# Reading a predicted antibody interface on a Sulfitobacter histidine kinase, one change at a time

The target is a histidine kinase from Sulfitobacter, possibly a single domain of it. The binder is an antibody Fv, with residues numbered sequentially along each chain.

Target: MIDWLKINSLRDEIGKDDFPEVVEIFIEEVAEMISGLPPKGSRDTLGADLHALKGSALNLGFADFANLCQIGETRAANGDAAGIELEPILKCYEESKNAFLSGLENGKLT

Starting binder: VH: EVQLVESGGGLIQPGGSLRLSCVVSGFKLFYFSMSWIRQAPGKGLEWVSVIKLFGRTYYADSVKGRFTISRDSSQNTLYLQMNSLRAEDTAVYYCARLLRRSSAWGQGTLVTVSS VL: DIQMTQSPSPLSASVGDRVTITCQASQDINRYLNWYQQKPGKAPKLLIHDATSLQAGVPSRFSGSGSGTDFTFTISSLQPEDIATYYCQQIASYISTFGGGTKVEIK

Structure prediction before any mutation:
């Protein structure tokens, strides 16, 4: 679900003092990208949207969410954007976000 | 230590082009939204452009279609390409990292658009 | 865009006076408002974030209050080194807009 080694590396690159605020901004920007998905957004751009979300997911260490975004991106590239099931992807994001925030509180970072 | 250093300002005639650079140190630019803010002589602060964390860009109406914000993460450098310059673009241009609870600004680079 | 209306501009006061600057947003911005100080020839310096929270190292004579659309910045006892222009900035939107500024001068 969460690649805590990646998150430790991310914190070191960002800096400990800035990391909490950058995490908040990161999550807010992902939430905005998600709010632009169907039904509000178009399935015509869904492949590109999932590609962008995958990149964000990898930066946060949200490994399972990144994998689901990749699967959806591949389906869109094969002409099946209409068949992409968004609910499992969004549920995985929420679970990953909650695990990440809980792990930050519970000292998963070294 | 966080530092932002702008360069590329100067005197240019109307209709000309300049590219501003902002070299950052003490943080990796890739992980942050980055902004350009300008200040005309004797005037207030005006937001110009932002490049968001995931590459989306936004522009003030006064510069839309003429200015392009970009970044090169390998060089840790933010850019502002300014085309079709007008006298009203004369200002000190600041590069800034604007977070909710903190901000970091460069010292600014002066752009003068005059015949 | 969210419009920020700042007053007064300019402002003259004596050393030791209480200085009050107001900022009004064109729509509800919750507490997502910052206050900056700018001295001539220098970049703006963040003094207050989230409407009320002082940056580290900022003297306690500076304070901020308000939420929603109406915000106040106060210098409880003006000092000579406080001569500057002060700006509010909203950060509720990707398009971060500034107030017009308040130049504080000594009488």
């Amino acid at each position: 679900m969460i690649d805590w080694l990646k998150i430790n590396s991310l914190r070191d690159e960002i800096g400990k003092d800035d990391f909490p605020e950058v995490v908040e901004i990161f999550i807010e920007e992902v939430a905005e990208m998600i709010s632009g998905l169907p039904p509000k957004g178009s399935r015509d751009t869904l492949g590109a949207d999932l590609h962008a979300l995958k990149g964000s997911a990898l930066n946060l260490g949200f490994a399972d969410f990144a994998n689901l975004c990749q699967i959806g991106e591949t389906r869109a590239a094969n002409g099946d954007a209409a068949g992409i099931e968004l609910e499992p992807i969004l549920k995985c994001y929420e679970e990953s976000k909650n695990a990440f925030l809980s792990g930050l509180e519970n000292g998963k970072l070294t | 230590e966080v530092q932002l250093v702008e360069s590329g300002g100067g005197l240019i005639q109307p209709g000309g082009s300049l590219r501003l650079s902002c070299v950052v140190s003490g943080f990796k630019l890739f992980y942050f939204s980055m902004s350009w803010i300008r200040q005309a002589p004797g005037k207030g602060l005006e937001w110009v452009s932002v490049i968001k964390l995931f590459g989306r860009t936004y522009y003030a109406d006064s510069v839309k279609g003429r200015f392009t914000i970009s970044r090169d993460s390998s060089q840790n450098t933010l850019y502002l390409q300014m085309n079709s310059l007008r006298a009203e673009d004369t200002a000190v241009y600041y590069c800034a990292r604007l977070l909710r609870r903190s901000s970091a600004w460069g010292q600014g680079t002066l752009v003068t658009v005059s015949s | 865009d969210i419009q920020m209306t700042q007053s007064p501009s300019p402002l003259s006061a004596s050393v030791g006076d209480r200085v009050t600057i107001t900022c009004q947003a064109s729509q509800d911005i919750n507490r997502y408002l910052n206050w900056y100080q700018q001295k001539p020839g220098k970049a703006p310096k963040l003094l207050i974030h989230d409407a009320t929270s002082l940056q580290a190292g900022v003297p306690s004579r500076f304070s901020g209050s308000g939420s929603g659309t109406d915000f106040t910045f106060t210098i409880s006892s003006l000092q000579p080194e406080d001569i500057a222009t002060y700006y509010c900035q909203q950060i509720a939107s990707y398009i971060s807009t500034f107030g017009g500024g308040t130049k504080v001068e000594i009488k």

The structures and binding outcomes described here were all computed, and none has been measured.

## VH Tyr31 to His with VH Phe54 to Leu

This variant carried two changes in the heavy chain. In the starting design, the first baseline, VH Tyr31 in CDR-H1 packed against the target's Leu10, Glu13 and Ile14 and hydrogen-bonded to Glu13. VH Phe54 in CDR-H2 lay against the target's Phe26, Glu29, Met33 and Ser56.

Taken together, the two changes were predicted to bind the target more tightly than the baseline, so both were carried forward. His31 kept the packing but lost the hydrogen bond. Leu54 gave up Phe26, gained Val30, and made a backbone hydrogen bond to Glu29. A compact, nonpolar leucine probably suits the surface around Val30 and Met33, though the pair cannot be separated.

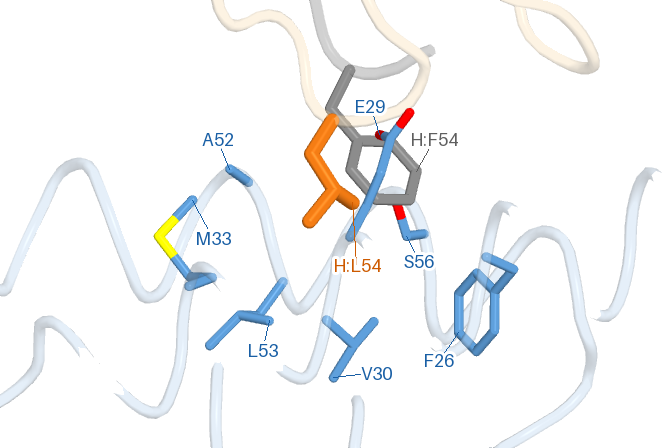
VH Phe54 to Leu beside the target's Phe26, Glu29, Val30 and Met33, with the old side chain in gray, the new one in orange and the target's residues in blue. The close-ups each come from a single predicted structure, whose polar contacts are dashed; the text follows the consensus of the predictions, so the two can differ.

## VH Arg97 to Asn

VH Arg97 sits in CDR-H3, where it formed a salt bridge with the target's Asp18. Here it became asparagine.

Relative to the baseline, Arg97 to Asn was predicted to make the interaction with the target weaker, and the baseline stayed as it was. The model did not place Asn97 reliably, so its contacts can't be read. The likely reason is charge: asparagine is neutral and cannot form a salt bridge with Asp18.

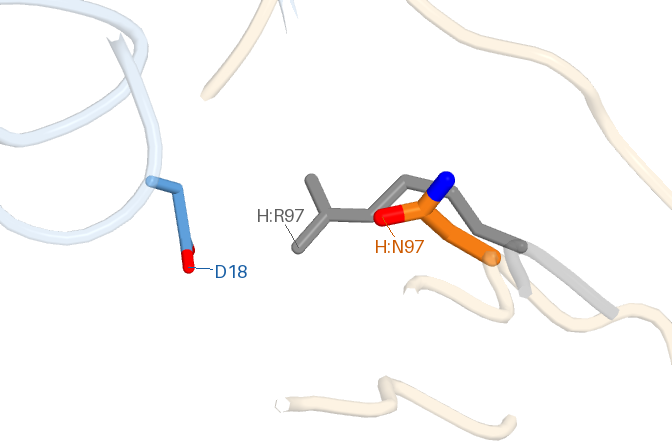
VH Arg97 to Asn, with the target's Asp18.

## VH His31 to Trp with VH Lys52 to His

The next variant changed CDR-H1 and CDR-H2 together. VH His31 packed on the target's Leu10, Glu13 and Ile14, while VH Lys52 packed on Glu29 and formed a salt bridge with it.

Placed in the baseline, the pair was predicted to shift binding unfavorably, and neither change was kept. Trp31 held on to Leu10 and Ile14 but traded Glu13 for Asn59. His52 still packed on Glu29 and hydrogen-bonded to it, without the salt bridge. Nearby, VH Lys28 lost its own salt bridge with Glu13. Weaker charge pairing with the target's acids may explain the result, but the two changes' shares are unknown.

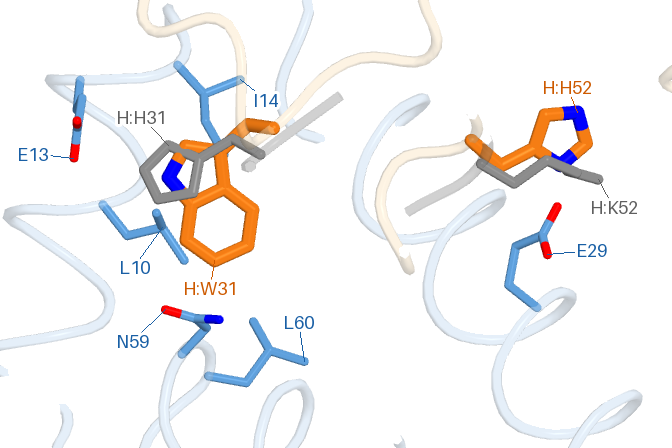
VH His31 to Trp and VH Lys52 to His, near the target's Leu10, Glu13, Ile14, Glu29 and Asn59.

## VH Phe32 to Glu with VH Leu99 to Met

VH Phe32, in CDR-H1, packed on the target's Ile14 and Val22. VH Leu99, in CDR-H3, packed on Asp18 and Glu21. This variant replaced both.

The combination was predicted to weaken binding severely, and the baseline was unchanged. Neither new side chain settled into a position the model trusted. Glutamate puts a negative charge where a nonpolar ring had met Ile14 and Val22, which is a plausible cause; what methionine contributed remains open.

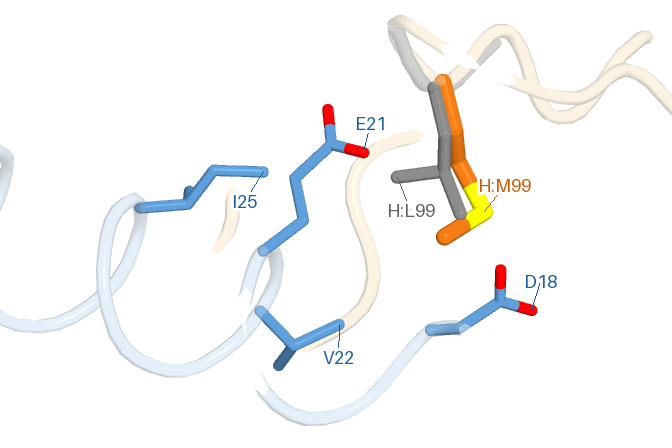
VH Leu99 to Met, laid onto the earlier design's pose, with the target's Asp18, Glu21, Val22 and Ile25.

## VH Lys52 to Arg with VL Ser93 to Thr

This variant changed one residue in each chain. VH Lys52 packed on the target's Glu29 and formed a salt bridge with it. VL Ser93, in CDR-L3, had no lasting contact with the target.

With both changes applied to the binder, binding was predicted to go up, and both joined the baseline. Arg52 kept the salt bridge with Glu29 and added one with Glu32, while VL Thr93 still made no lasting contact. VH Arg101 also gained a backbone hydrogen bond to Glu21, and VH Leu54 lost its packing on Ser56. The contacts point to arginine's pairing with two acids, though the changes were never tested apart.

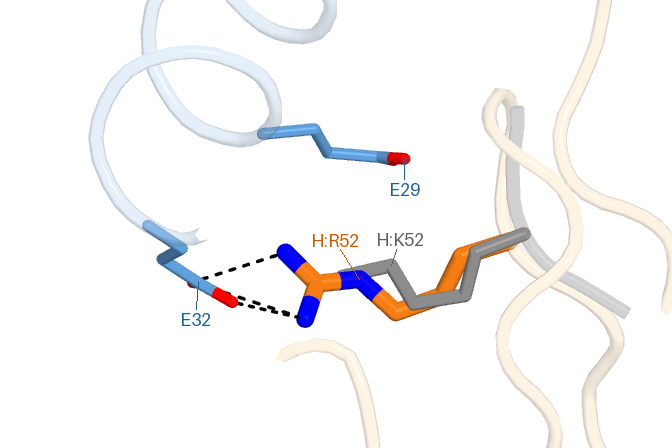
VH Lys52 to Arg, facing the target's Glu29 and Glu32.

## VH Ser33 to Lys

VH Ser33, in CDR-H1, only grazed the target's Ile25 and Glu29. Here it was replaced by lysine.

Taken alone, the Ser33 to Lys variant was predicted to bind the target about as tightly as the baseline, which was kept. Lys33 found no dependable partner. Around it, VH Lys28 lost its salt bridge with Glu13, and VH His31 moved from Glu13 and Ile14 to Asn59. From those losses alone a drop might have been expected, so the contacts do not explain the predicted tie.

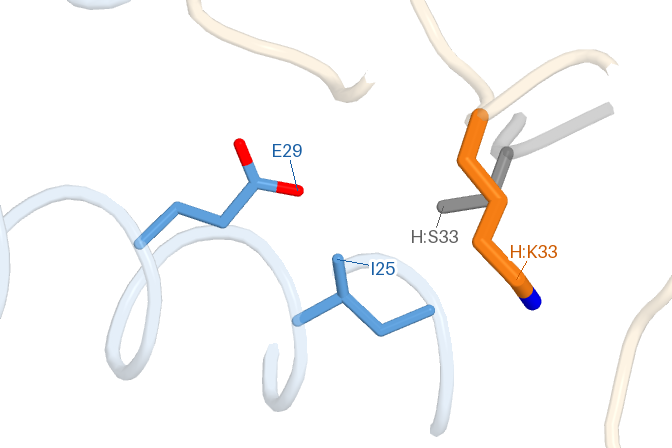
VH Ser33 to Lys, near the target's Ile25 and Glu29.

## VH Leu54 to Tyr

VH Leu54 packed on the target's Glu29, Val30 and Met33, and its backbone hydrogen-bonded to Glu29. This variant put tyrosine there.

Relative to the baseline, Leu54 to Tyr was predicted to make the interaction with the target much weaker, and leucine stayed. The model gave no trustworthy placement for Tyr54. A bulkier side chain with a polar hydroxyl may fit poorly beside Val30 and Met33.

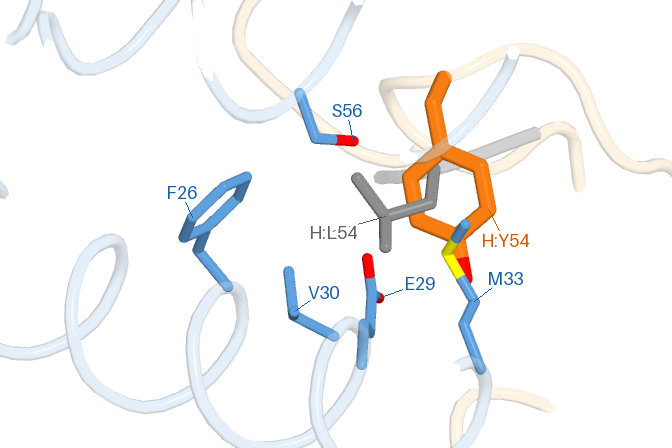
VH Leu54 to Tyr, with the target's Phe26, Glu29, Val30 and Met33.

## VH Tyr58 to Ser

VH Tyr58, toward the end of CDR-H2, brushed the target's Glu32. Serine took its place.

Placed in the baseline, Tyr58 to Ser was predicted to leave binding about where it was, and the baseline kept its tyrosine. Ser58 made no lasting contact. With so little contact to begin with, there was probably little to lose.

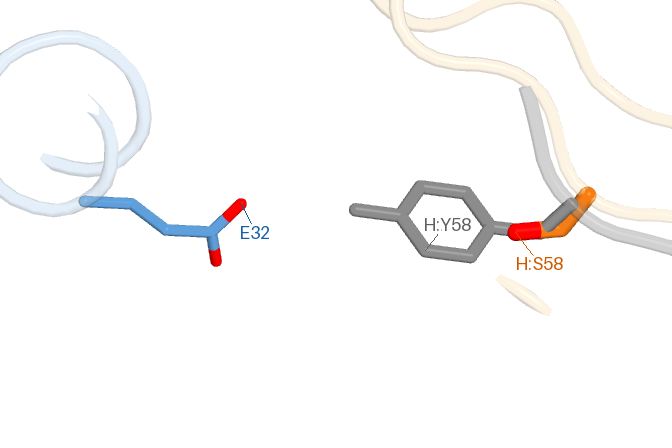
VH Tyr58 to Ser, near the target's Glu32.

## VH Phe32 to Tyr with VH Arg100 to Pro

VH Phe32 packed on the target's Ile14 and Val22. VH Arg100, in CDR-H3, packed on Glu21 and made a backbone hydrogen bond to it. Both were changed in this variant.

The pair was predicted to weaken binding by a wide margin, so neither was adopted. Neither new residue could be placed with confidence. Proline removes a positive charge beside the acidic Glu21, a likely cost, but the tyrosine may also have done harm.

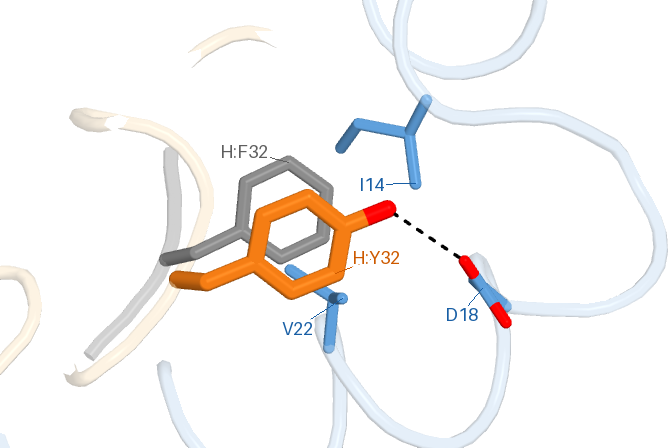
VH Phe32 to Tyr, with the target's Ile14, Asp18 and Val22.

## VH Ser33 to Pro

This variant returned to VH Ser33, still only grazing the target's Ile25 and Glu29, and made it proline.

With Ser33 to Pro applied to the binder, binding was predicted to go up, and proline became part of the baseline. Pro33 now packed on Ile25. VH His31 exchanged its packing on Glu13 for a hydrogen bond to the same residue, and VH Leu53 gained packing on Glu29. A nonpolar side chain probably suits Ile25 better than serine does.

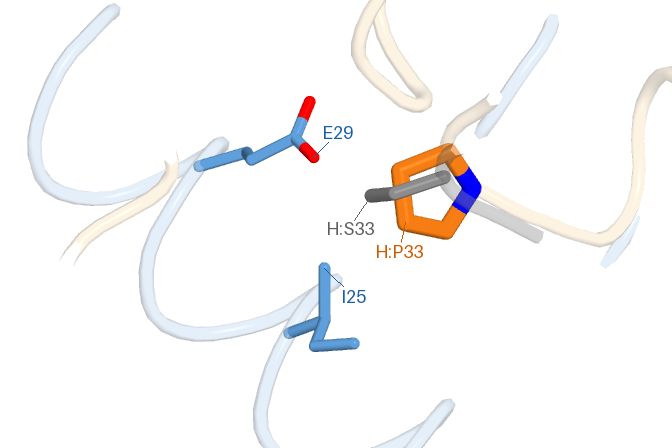
VH Ser33 to Pro, beside the target's Ile25 and Glu29.

## VH Phe32 to Ser with VH Arg56 to Gly

VH Phe32 still packed on the target's Ile14 and Val22, and VH Arg56, in CDR-H2, packed on Met33. Both were cut down in size here.

Taken together, these changes were predicted to bind the target less tightly than the baseline, which stayed put. Ser32 and Gly56 both lacked lasting contacts. The hydrogen bond from VH His31 to Glu13 and the packing of VH Leu53 on Glu29 were lost too. Small residues probably leave the nonpolar surface uncovered, though the blame can't be divided.

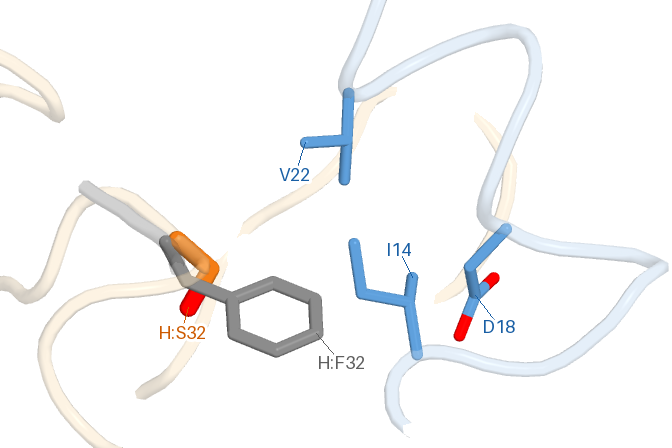
VH Phe32 to Ser, near the target's Ile14, Asp18 and Val22.

## VH Leu99 to Phe

VH Leu99 packed on the target's Asp18 and Glu21. This variant gave it an aromatic ring.

Relative to the baseline, Leu99 to Phe was predicted to make the interaction with the target weaker, and leucine was retained. Phe99 actually touched more, adding Val22 and Ile25, and VH Arg100 gained a salt bridge with Glu24. But VH Arg101 lost its backbone hydrogen bond to Glu21, and VH Ser102 lost its hydrogen bond to Asp18. The larger ring may have cost more in neighboring polar contacts than it gained in packing.

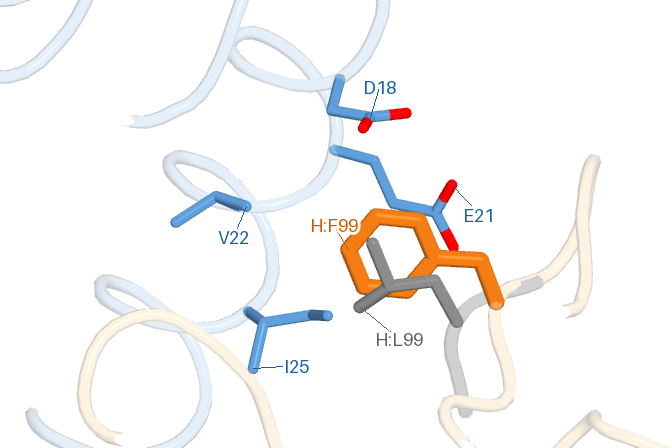
VH Leu99 to Phe, with the target's Asp18, Glu21, Val22 and Ile25.

## VH Phe32 to Lys with VH Arg52 to Ser

VH Phe32 packed on the target's Ile14 and Val22; VH Arg52 packed on Glu29 and formed salt bridges with Glu29 and Glu32. This variant altered both.

Placed in the baseline, the pair was predicted to shift binding unfavorably, and it was not kept. Lys32 formed a salt bridge with Asp18 and hydrogen-bonded to the backbone of Ile14. Ser52 kept only a hydrogen bond to Glu29. VH Leu54 shifted from Val30 and Met33 toward Phe26. The new charge pair probably did not repay the lost arginine pairs and aromatic packing.

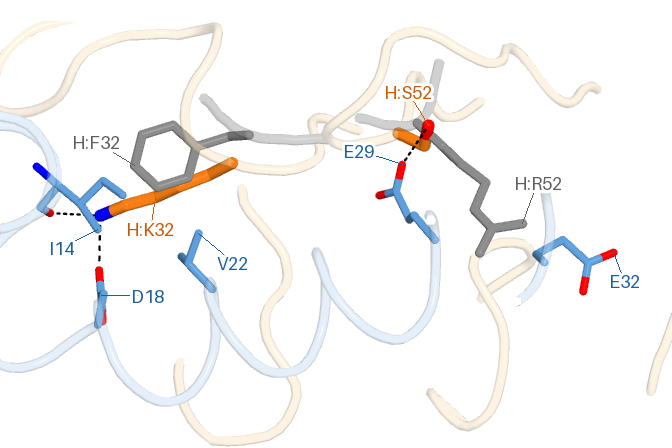
VH Phe32 to Lys and VH Arg52 to Ser, with the target's Ile14, Asp18, Val22, Glu29 and Glu32.

## VH Leu99 to Arg

Here VH Leu99, packed on the target's Asp18 and Glu21, became arginine.

The change was predicted to weaken binding greatly, and the baseline held. Arg99 formed salt bridges with both acids, yet VH Arg97 lost its salt bridge with Asp18, VH His31 its hydrogen bond to Glu13, and VH Arg56 its packing on Met33. The two arginines may compete for Asp18, but the contacts alone don't account for so large a predicted drop.

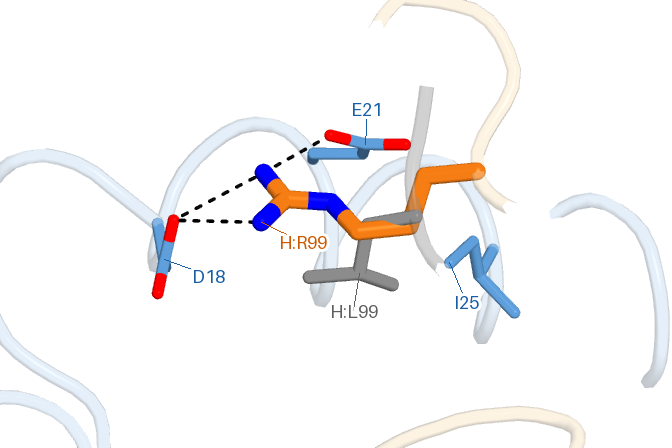
VH Leu99 to Arg, near the target's Asp18, Glu21 and Ile25.

## VH Arg52 to Tyr with VH Leu99 to Tyr

This variant placed tyrosine at two positions: VH Arg52, paired with the target's Glu29 and Glu32, and VH Leu99, packed on Asp18 and Glu21.

With both applied to the binder, binding was predicted to go down sharply, and neither was carried forward. Tyr52 packed on Ile25 and Glu29. Tyr99 hydrogen-bonded to Asp18 and reached Ile25, while VH Arg97 lost its salt bridge with Asp18. Neutral Tyr52 cannot replace arginine's charge pairs, a likely part of the loss.

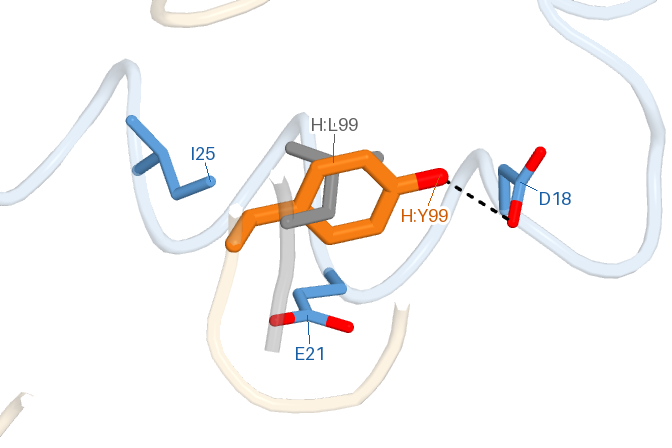
VH Leu99 to Tyr, with the target's Asp18, Glu21 and Ile25.

## VH His31 to Asn

VH His31 packed on the target's Leu10 and Ile14 and hydrogen-bonded to Glu13. Asparagine replaced it in this variant.

Taken alone, the His31 to Asn variant was predicted to bind the target about as tightly as the baseline, which kept histidine. Asn31 preserved the hydrogen bond and the packing on Ile14 but lost Leu10. Keeping the polar link to Glu13 may be why little changed.

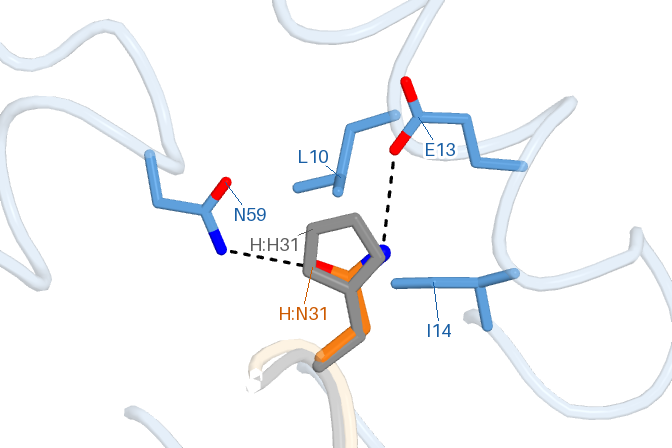
VH His31 to Asn, near the target's Leu10, Glu13, Ile14 and Asn59.

## The best design

The best design overall was the Ser33 to Pro variant, which also carried VH Tyr31 to His, Lys52 to Arg and Phe54 to Leu, and VL Ser93 to Thr. It was predicted to bind far better than the starting design.

Final binder: VH: EVQLVESGGGLIQPGGSLRLSCVVSGFKLFHFPMSWIRQAPGKGLEWVSVIRLLGRTYYADSVKGRFTISRDSSQNTLYLQMNSLRAEDTAVYYCARLLRRSSAWGQGTLVTVSS VL: DIQMTQSPSPLSASVGDRVTITCQASQDINRYLNWYQQKPGKAPKLLIHDATSLQAGVPSRFSGSGSGTDFTFTISSLQPEDIATYYCQQIATYISTFGGGTKVEIK

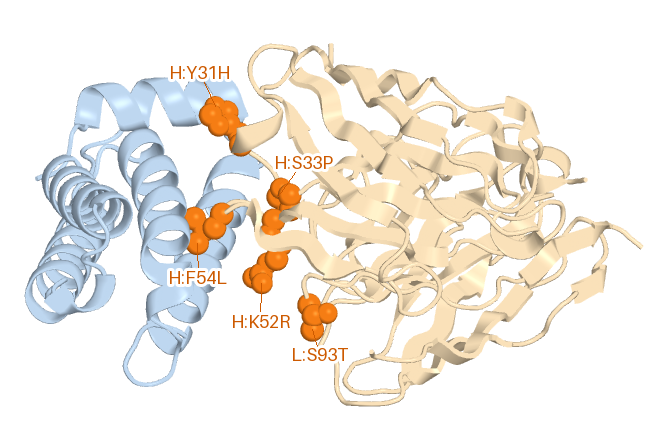
The whole final complex, with the target in pale blue, the binder in pale orange, and the side chains that differ from the start as orange spheres.

## What this target wants from a binder

The predictions favor a heavy chain that sets positive charges against the target's acids and nonpolar side chains between them. Position 52 appears to want arginine, facing Glu29 and Glu32; histidine, serine and tyrosine there all came with weaker predicted binding, though always alongside another change. Arg97 is clearer: losing its charge opposite Asp18 was predicted to be costly on its own. Arg100, near Glu21, is worth keeping, on thinner evidence.

Leucine is favored at 99, where phenylalanine and arginine each fared worse alone in the predictions, so neither extra packing nor extra charge seems to be enough if neighboring contacts suffer. Leucine also looks best at 54, where tyrosine alone was predicted to be very damaging. At 33, proline against Ile25 was predicted to help, while lysine made no clear difference.

Phe32 should probably stay: glutamate, tyrosine, serine and lysine all accompanied predicted losses, but never alone. Position 31 accepts histidine or asparagine near Glu13, and position 58 tolerates serine. Above all, the predictions advise against giving up positive charge opposite the acids, or putting polar or charged groups where Phe32 and Leu54 meet nonpolar surface.